The binder covered an exposed strand of the target, molybdopterin adenylyltransferase, along with the loop leading into it and the nearby end of a helix. This surface mixed hydrophobic side chains, acidic ones and backbone groups available for hydrogen bonding. All structures and outcomes described here were computed, and none came from an experiment.

Target sequence: MTALLKIGLVSVSDRASAGVYQDQGIPELQAWLEQALVDPFHLETRLIPDEQPVIEQTLKELVDEQGCHLVLTTGGTGPAKRDVTPDATLAVADREMPGFGEQMRQVSLHFVPTAILSRQVGVIRKESLILNLPGQPKAIKETLEGVKDKEGNVLVKGIFSAVPYCLQLINGLYIDTKPEIIESFRPKSARRENLEK

Starting design, an 81-residue minibinder: ERVRRRFDVRLDDAALDRIIDFLLDYERRHGFGFRFNVITPRDPSRSRPLVTVIVDFVRPDEASARRLARAYRAALARARR

At the start, the binder's second strand ran alongside target residues Phe41 to Thr45, joined to them by backbone hydrogen bonds from Val38, Thr40 and Arg42. The binder's first helix lay over the target's Leu4, Pro40 and His42. Each mutant was made from the working design, the best one so far, and compared with it. Swaps always refer to binder positions.

## Mutant 1: F32P+N37I

With F32P+N37I, the modelled interface improved. Position 32, in a binder loop, had no lasting contact with the target as either residue. On the second strand, Asn37 had rested against target Phe41, and Ile37 touched target Glu34 as well. The binder's Arg35 also settled against target Asp39 and Pro40. Isoleucine favors strands and suits an aromatic neighbor, which may have helped, though neither swap was tested alone. Both were carried forward.

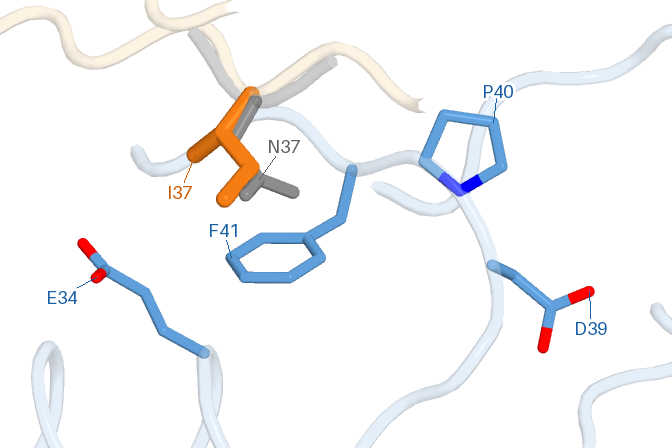
N37I beside target Glu34, Asp39, Pro40 and Phe41, with the old side chain gray, the new one orange and target residues blue. Only one of the repeated predictions is pictured each time, with dashes for its possible hydrogen bonds; the text follows the consensus of the predictions, so the two can differ.

## Mutant 2: P41V+I54L

P41V+I54L was predicted to bind far worse. The binder's Pro41, on the second strand, had only grazed target Thr45, while Ile54, on the third, had grazed target Gln30 and Glu34. The mutant could not be placed reliably on the target, a loss that such faint contacts did not explain.

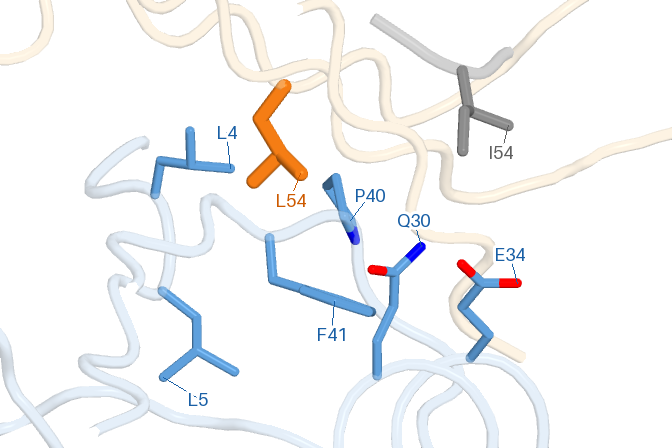
I54L overlaid on the earlier pose, near target Gln30, Glu34 and Phe41.

## Mutant 3: T40W

T40W made the modelled interface deteriorate sharply, leaving no dependable pose. The binder's Thr40 had hydrogen-bonded to target His42, leaned on Glu44 and paired its backbone with Leu43 and Thr45. A bulky, rigid indole probably could not fit there while the strands stayed paired.

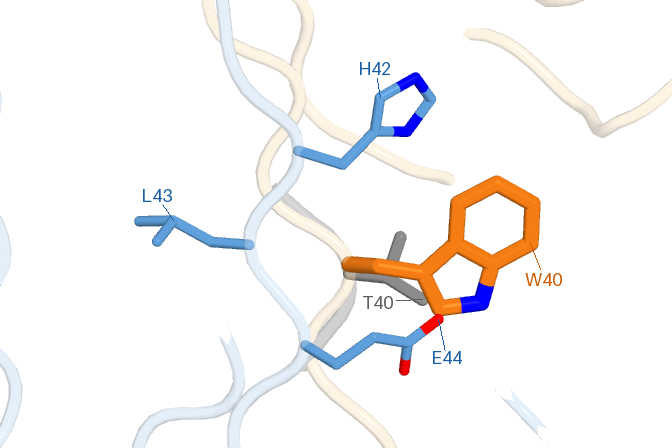
T40W with target His42, Leu43 and Glu44.

## Mutant 4: I20V+F36H+I37V

For I20V+F36H+I37V, predicted binding was much worse, and no trustworthy complex emerged. Ile20 in the binder's first helix had touched target Leu4 and His42. On the binder's strand, Phe36 had covered target Leu4 and Pro40, and Ile37 had met target Glu34 and Phe41. Every swap shrank a hydrophobic side chain or made it polar, so the loss may have been shared.

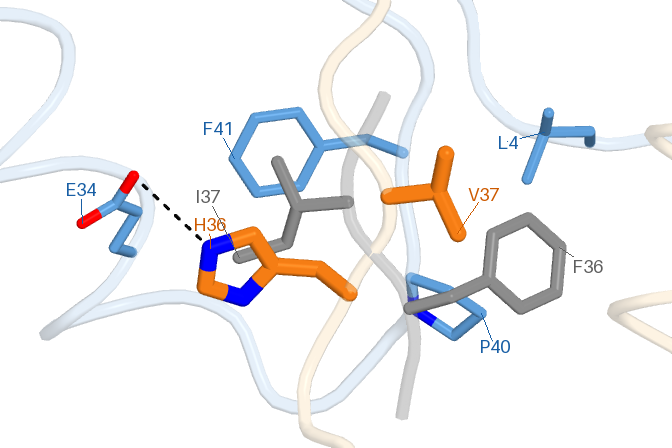
F36H and I37V among target Leu4, Glu34, Pro40 and Phe41.

## Mutant 5: F36Q

Under F36Q alone, the modelled interface deteriorated greatly and the binder's position became uncertain. Besides covering target Leu4 and Pro40, Phe36 had made a backbone hydrogen bond with target Phe41. Glutamine has the same backbone groups, so the likelier cause was a polar amide replacing the ring over a hydrophobic patch.

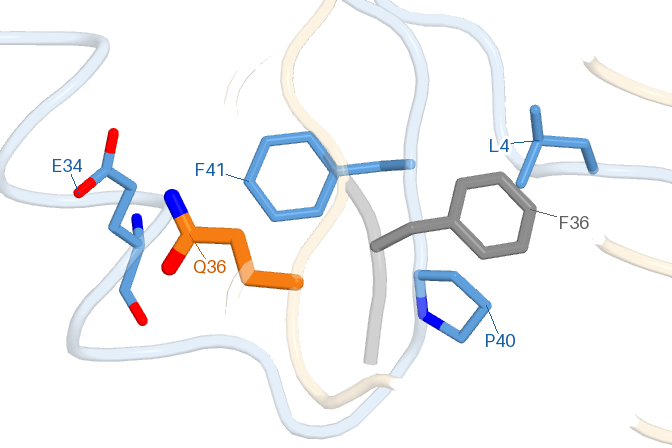
F36Q superimposed on the earlier pose, with target Leu4, Glu34, Pro40 and Phe41.

## Mutant 6: E27M+I37Y+V38Q

E27M+I37Y+V38Q was expected to bind far worse and gave no convincing pose. The binder's helical Glu27 had only brushed target Pro40, but Ile37 had lain against target Glu34 and Phe41, and Val38 had touched target His42 while pairing with the backbone of Phe41 and Leu43. Losing adjacent branched, strand-favoring residues was a plausible cause, though no swap was isolated.

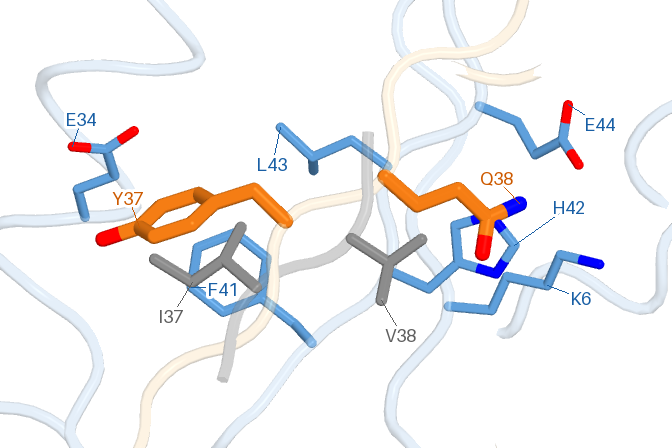
V38Q and I37Y on the earlier pose, near target Glu34, Phe41, His42 and Leu43.

## Mutant 7: I20H+R35H

The modelled interface deteriorated heavily with I20H+R35H. In the binder's helix, His20 kept the contact with target Leu4 but lost His42. On the strand, Arg35 had hydrogen-bonded to the backbone of target Glu34 and Leu37 and lain along Asp39 and Pro40, whereas His35 bonded only to the backbone of target Val38. Histidine probably lacked arginine's reach, although either swap could have contributed.

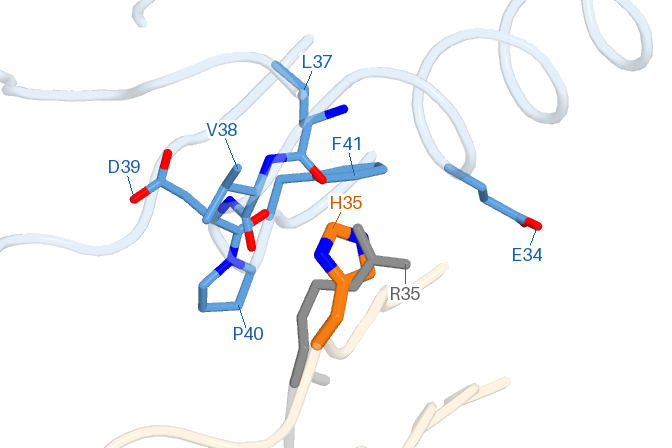
R35H beside target Glu34 and Leu37 through Phe41.

## Mutant 8: R35V+V38R+R42D

R35V+V38R+R42D was predicted to bind much worse, with no reliable placement. Valine could not reproduce the side-chain hydrogen bonds of the binder's Arg35, and V38R put a long, charged residue where valine had met target His42. The binder's loop residue Arg42 had lain against target Arg46 and bonded to the Thr45 backbone; aspartate there risked repelling target Glu44. These effects could not be separated.

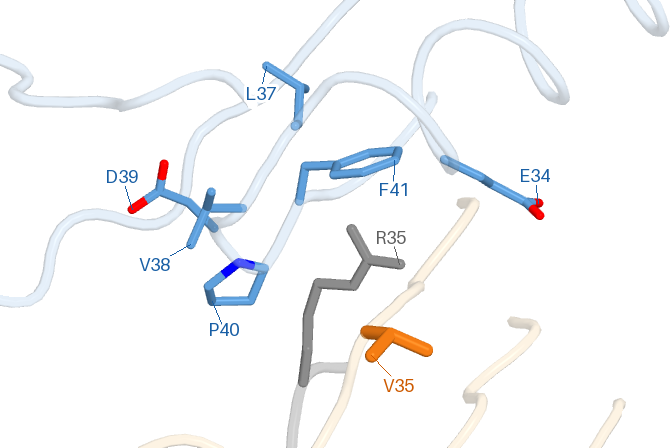
R35V placed on the earlier pose, near target Glu34, Leu37, Asp39 and Pro40.

## Mutant 9: R35E

R35E by itself caused a large deterioration of the modelled interface, and no credible pose remained. The binder's Arg35 had sat near the like charge of target Lys178, so a charge reversal might have looked attractive. However, glutamate cannot donate hydrogen bonds to the backbone carbonyls of target Glu34 and Leu37, and it brought negative charge toward Asp39. Those costs apparently dominated.

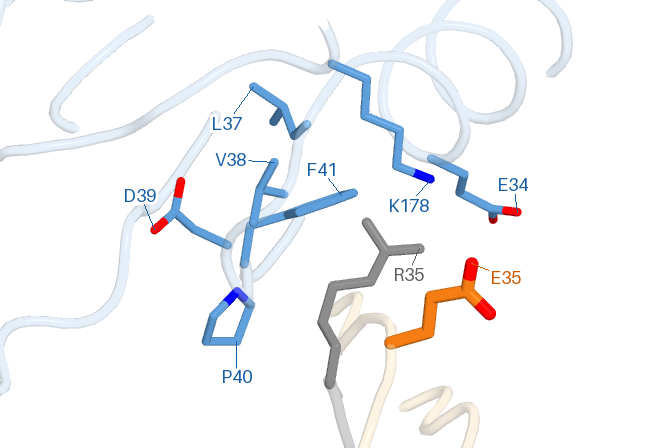
R35E overlaid on the earlier pose, with target Glu34, Leu37, Asp39 and Lys178.

## Mutant 10: P41R

P41R was predicted to bind better. Like the proline before it, Arg41 at the end of the binder's second strand only skimmed target Thr45, and the neighboring Arg42 lost its backbone hydrogen bond to that residue. The contacts did not explain the gain, though added positive charge may have suited this acidic surface. The swap joined the working design.

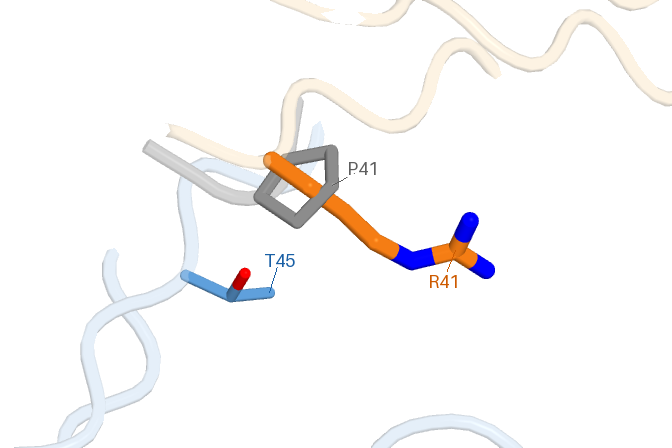
P41R next to target Thr45.

## Mutant 11: V38N

With V38N, the modelled interface deteriorated. The binder's Val38 had paired with the backbone of target Phe41 and Leu43 and touched His42. Asn38 instead hydrogen-bonded to target Glu34 and rested on Phe41. The pose shifted, binder Ile37 and Ile39 took over the pairing with Phe41, and binder Arg35 lost its bond to the Glu34 backbone. Asparagine, polar and a poor strand former, seemed unable to hold the original register.

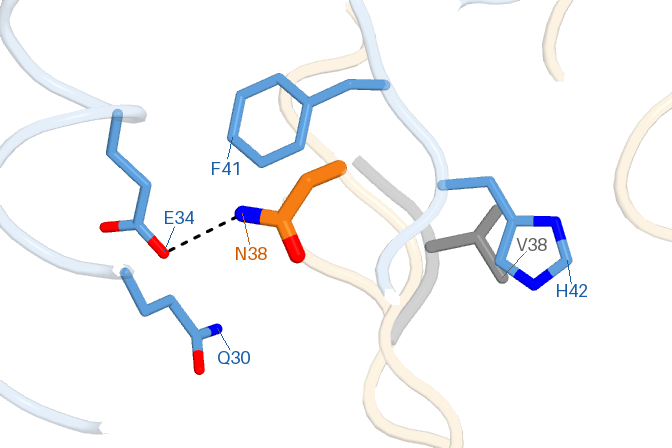
V38N with target Gln30, Glu34, Phe41 and His42.

## Mutant 12: R35Y+R41N+R42P

Predicted binding for R35Y+R41N+R42P was far worse, and the pose was unresolved. The binder gave up Arg35's bonds to the target backbone, Arg41's light touch on target Thr45, and Arg42's salt bridge with target Glu44 and hydrogen bond to Gln66. Removing so much positive charge probably hurt, but no single swap could be blamed.

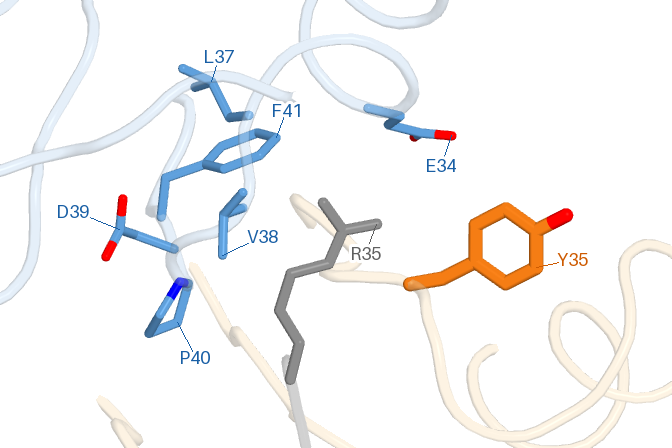
R35Y superimposed on the earlier pose, near target Glu34, Leu37, Asp39 and Pro40.

## Mutant 13: E27L+F36W

E27L+F36W left the modelled interface much worse. Binder Trp36 kept the contact with target Leu4 and the backbone bond to Phe41 but lost Pro40, which Leu27 in the binder's helix also reached less well than glutamate had. The larger ring may have fitted this patch poorly, although it was not tested alone.

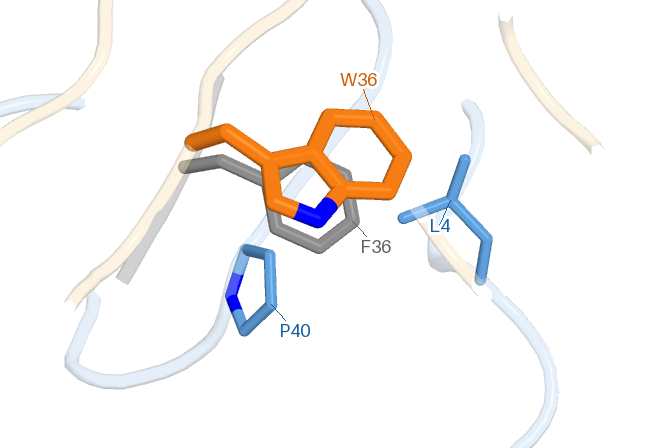
F36W beside target Leu4 and Pro40.

## Mutant 14: T40R

T40R left predicted binding about the same. Binder Arg40 preserved the backbone pairing with target Leu43 and Thr45, and traded the hydrogen bond to His42 for one to Gln66 and a salt bridge with Glu44. Meanwhile, binder Arg42 lost its own bridge to Glu44 and regained its backbone bond to Thr45. The gains and losses appeared to cancel, and the working design kept threonine.

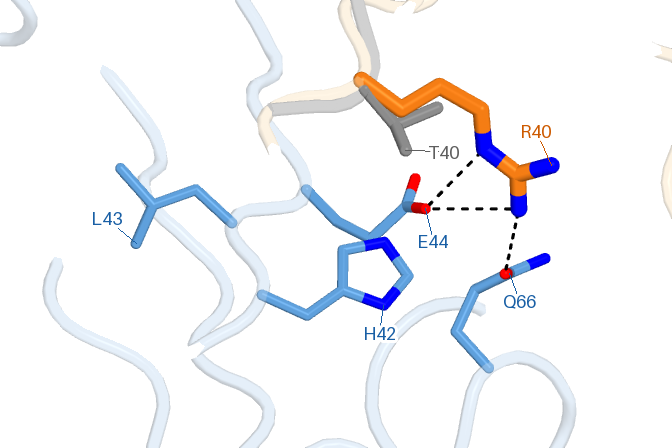
T40R among target His42, Leu43, Glu44 and Gln66.

## Mutant 15: E27L+V38L

The modelled interface was essentially unchanged by E27L+V38L. Binder Leu27 touched target Pro40 as glutamate had, and Leu38 kept valine's backbone pairing and its contact with target His42. Another aliphatic residue thus seemed acceptable at 38, and the tolerance of Leu27 here pointed to F36W as the likelier problem in mutant 13. Neither swap was kept.

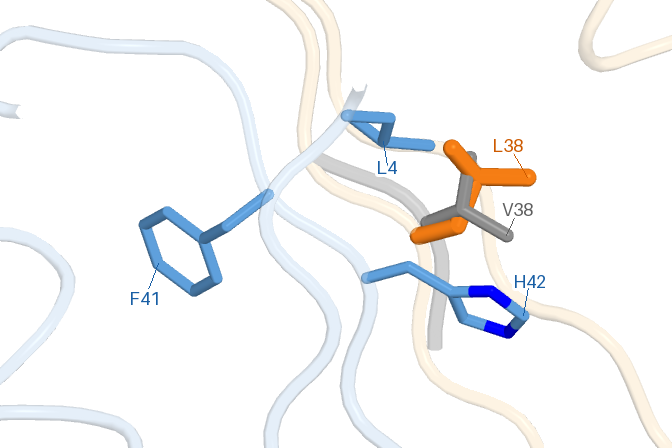
V38L with target Leu4, Phe41 and His42.

## Mutant 16: I39F

I39F was predicted to bind worse. On the binder's second strand, Phe39 touched target Gln30 and Leu43, just as Ile39 had. The contacts therefore gave no explanation, though a flat ring may have fitted that space less snugly than a compact, branched side chain.

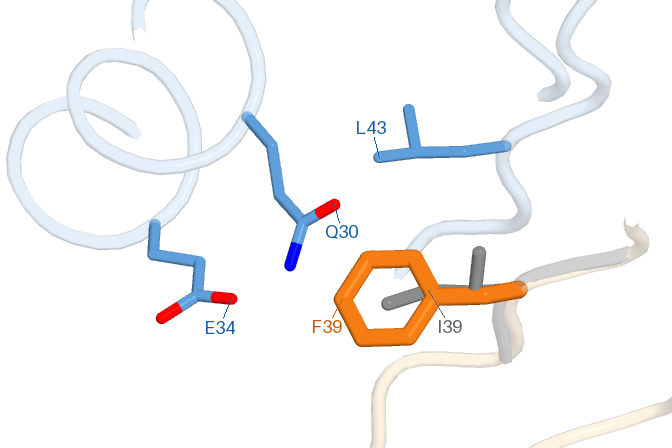
I39F near target Gln30, Glu34 and Leu43.

## Mutant 17: E27R+E62R+S64A

E27R+E62R+S64A improved the modelled interface. From the binder's first helix, Arg27 kept the contact with target Pro40 and added a salt bridge with Asp39, which glutamate would have tended to repel. Binder positions 62, in a loop, and 64, in the second helix, made no persistent target contact before or after. The bridge was the most visible explanation, but the swaps were only tested together, and all were carried forward.

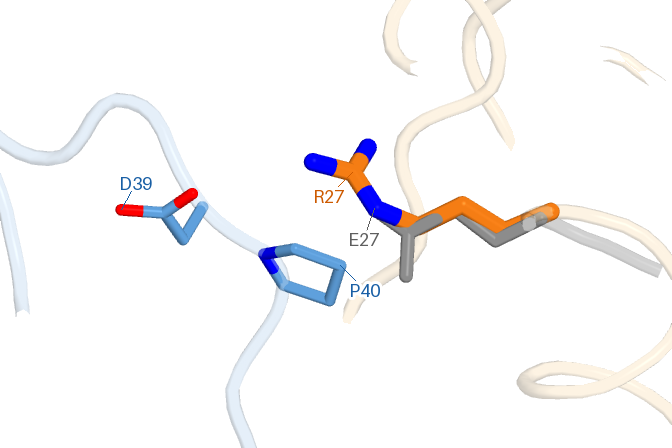
E27R beside target Asp39 and Pro40.

## Mutant 18: D12S+P60E+A71E

With D12S+P60E+A71E, the binder was expected to bind worse. None of these positions, 12 and 60 in loops and 71 in the second helix, held a steady contact with the target in either form. Elsewhere, binder Arg42 gained a hydrogen bond to target Gln66, while Arg27 lost its salt bridge with target Asp39. Any effect was presumably indirect, perhaps through the fold or the added negative charge.

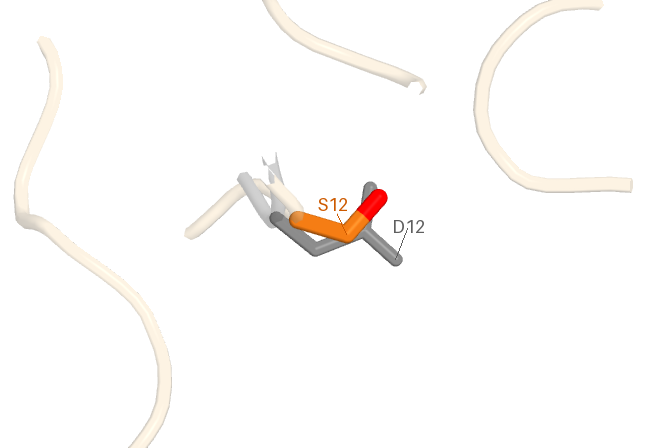
D12S, with no target residue close enough to be drawn.

## The final design

The best design overall was mutant 17, carrying E27R+F32P+N37I+P41R+E62R+S64A. It was predicted to bind far better than the starting design, and its interface was modelled with confidence.

Final sequence: ERVRRRFDVRLDDAALDRIIDFLLDYRRRHGPGFRFIVITRRDPSRSRPLVTVIVDFVRPDRAAARRLARAYRAALARARR

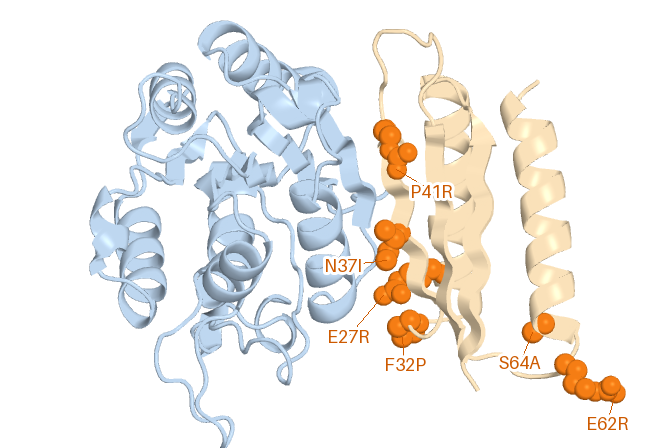
The whole final complex, with the target pale blue, the binder pale orange and side chains that differ from the start as orange spheres.

## What this target wanted

The predictions favored a binder strand paired with target Phe41, Leu43 and Thr45 through the backbone of binder positions 36, 38 and 40. Along it, they favored arginine at 35 to reach the backbone of target Glu34 and Leu37, and phenylalanine at 36 to cover target Leu4 and Pro40. Aliphatic residues suited the next stretch: isoleucine at 37 against target Phe41, valine or leucine at 38 against His42, and isoleucine at 39 against Gln30 and Leu43. Position 40 accepted threonine or arginine.

Around this core, binder Ile20 covered target His42, and the best model placed binder Arg4, Arg27 and Arg42 opposite target Glu34, Asp39 and Glu44, respectively. Arginine also outdid proline at binder position 41, for unclear reasons.

The clearest things to avoid, judged by single swaps in the models, were glutamate at 35, polar amides at 36 or 38, and large aromatic rings at 39 or 40. Tryptophan at 36 and extra acidic residues away from the interface were also disfavored, on weaker evidence from combined swaps.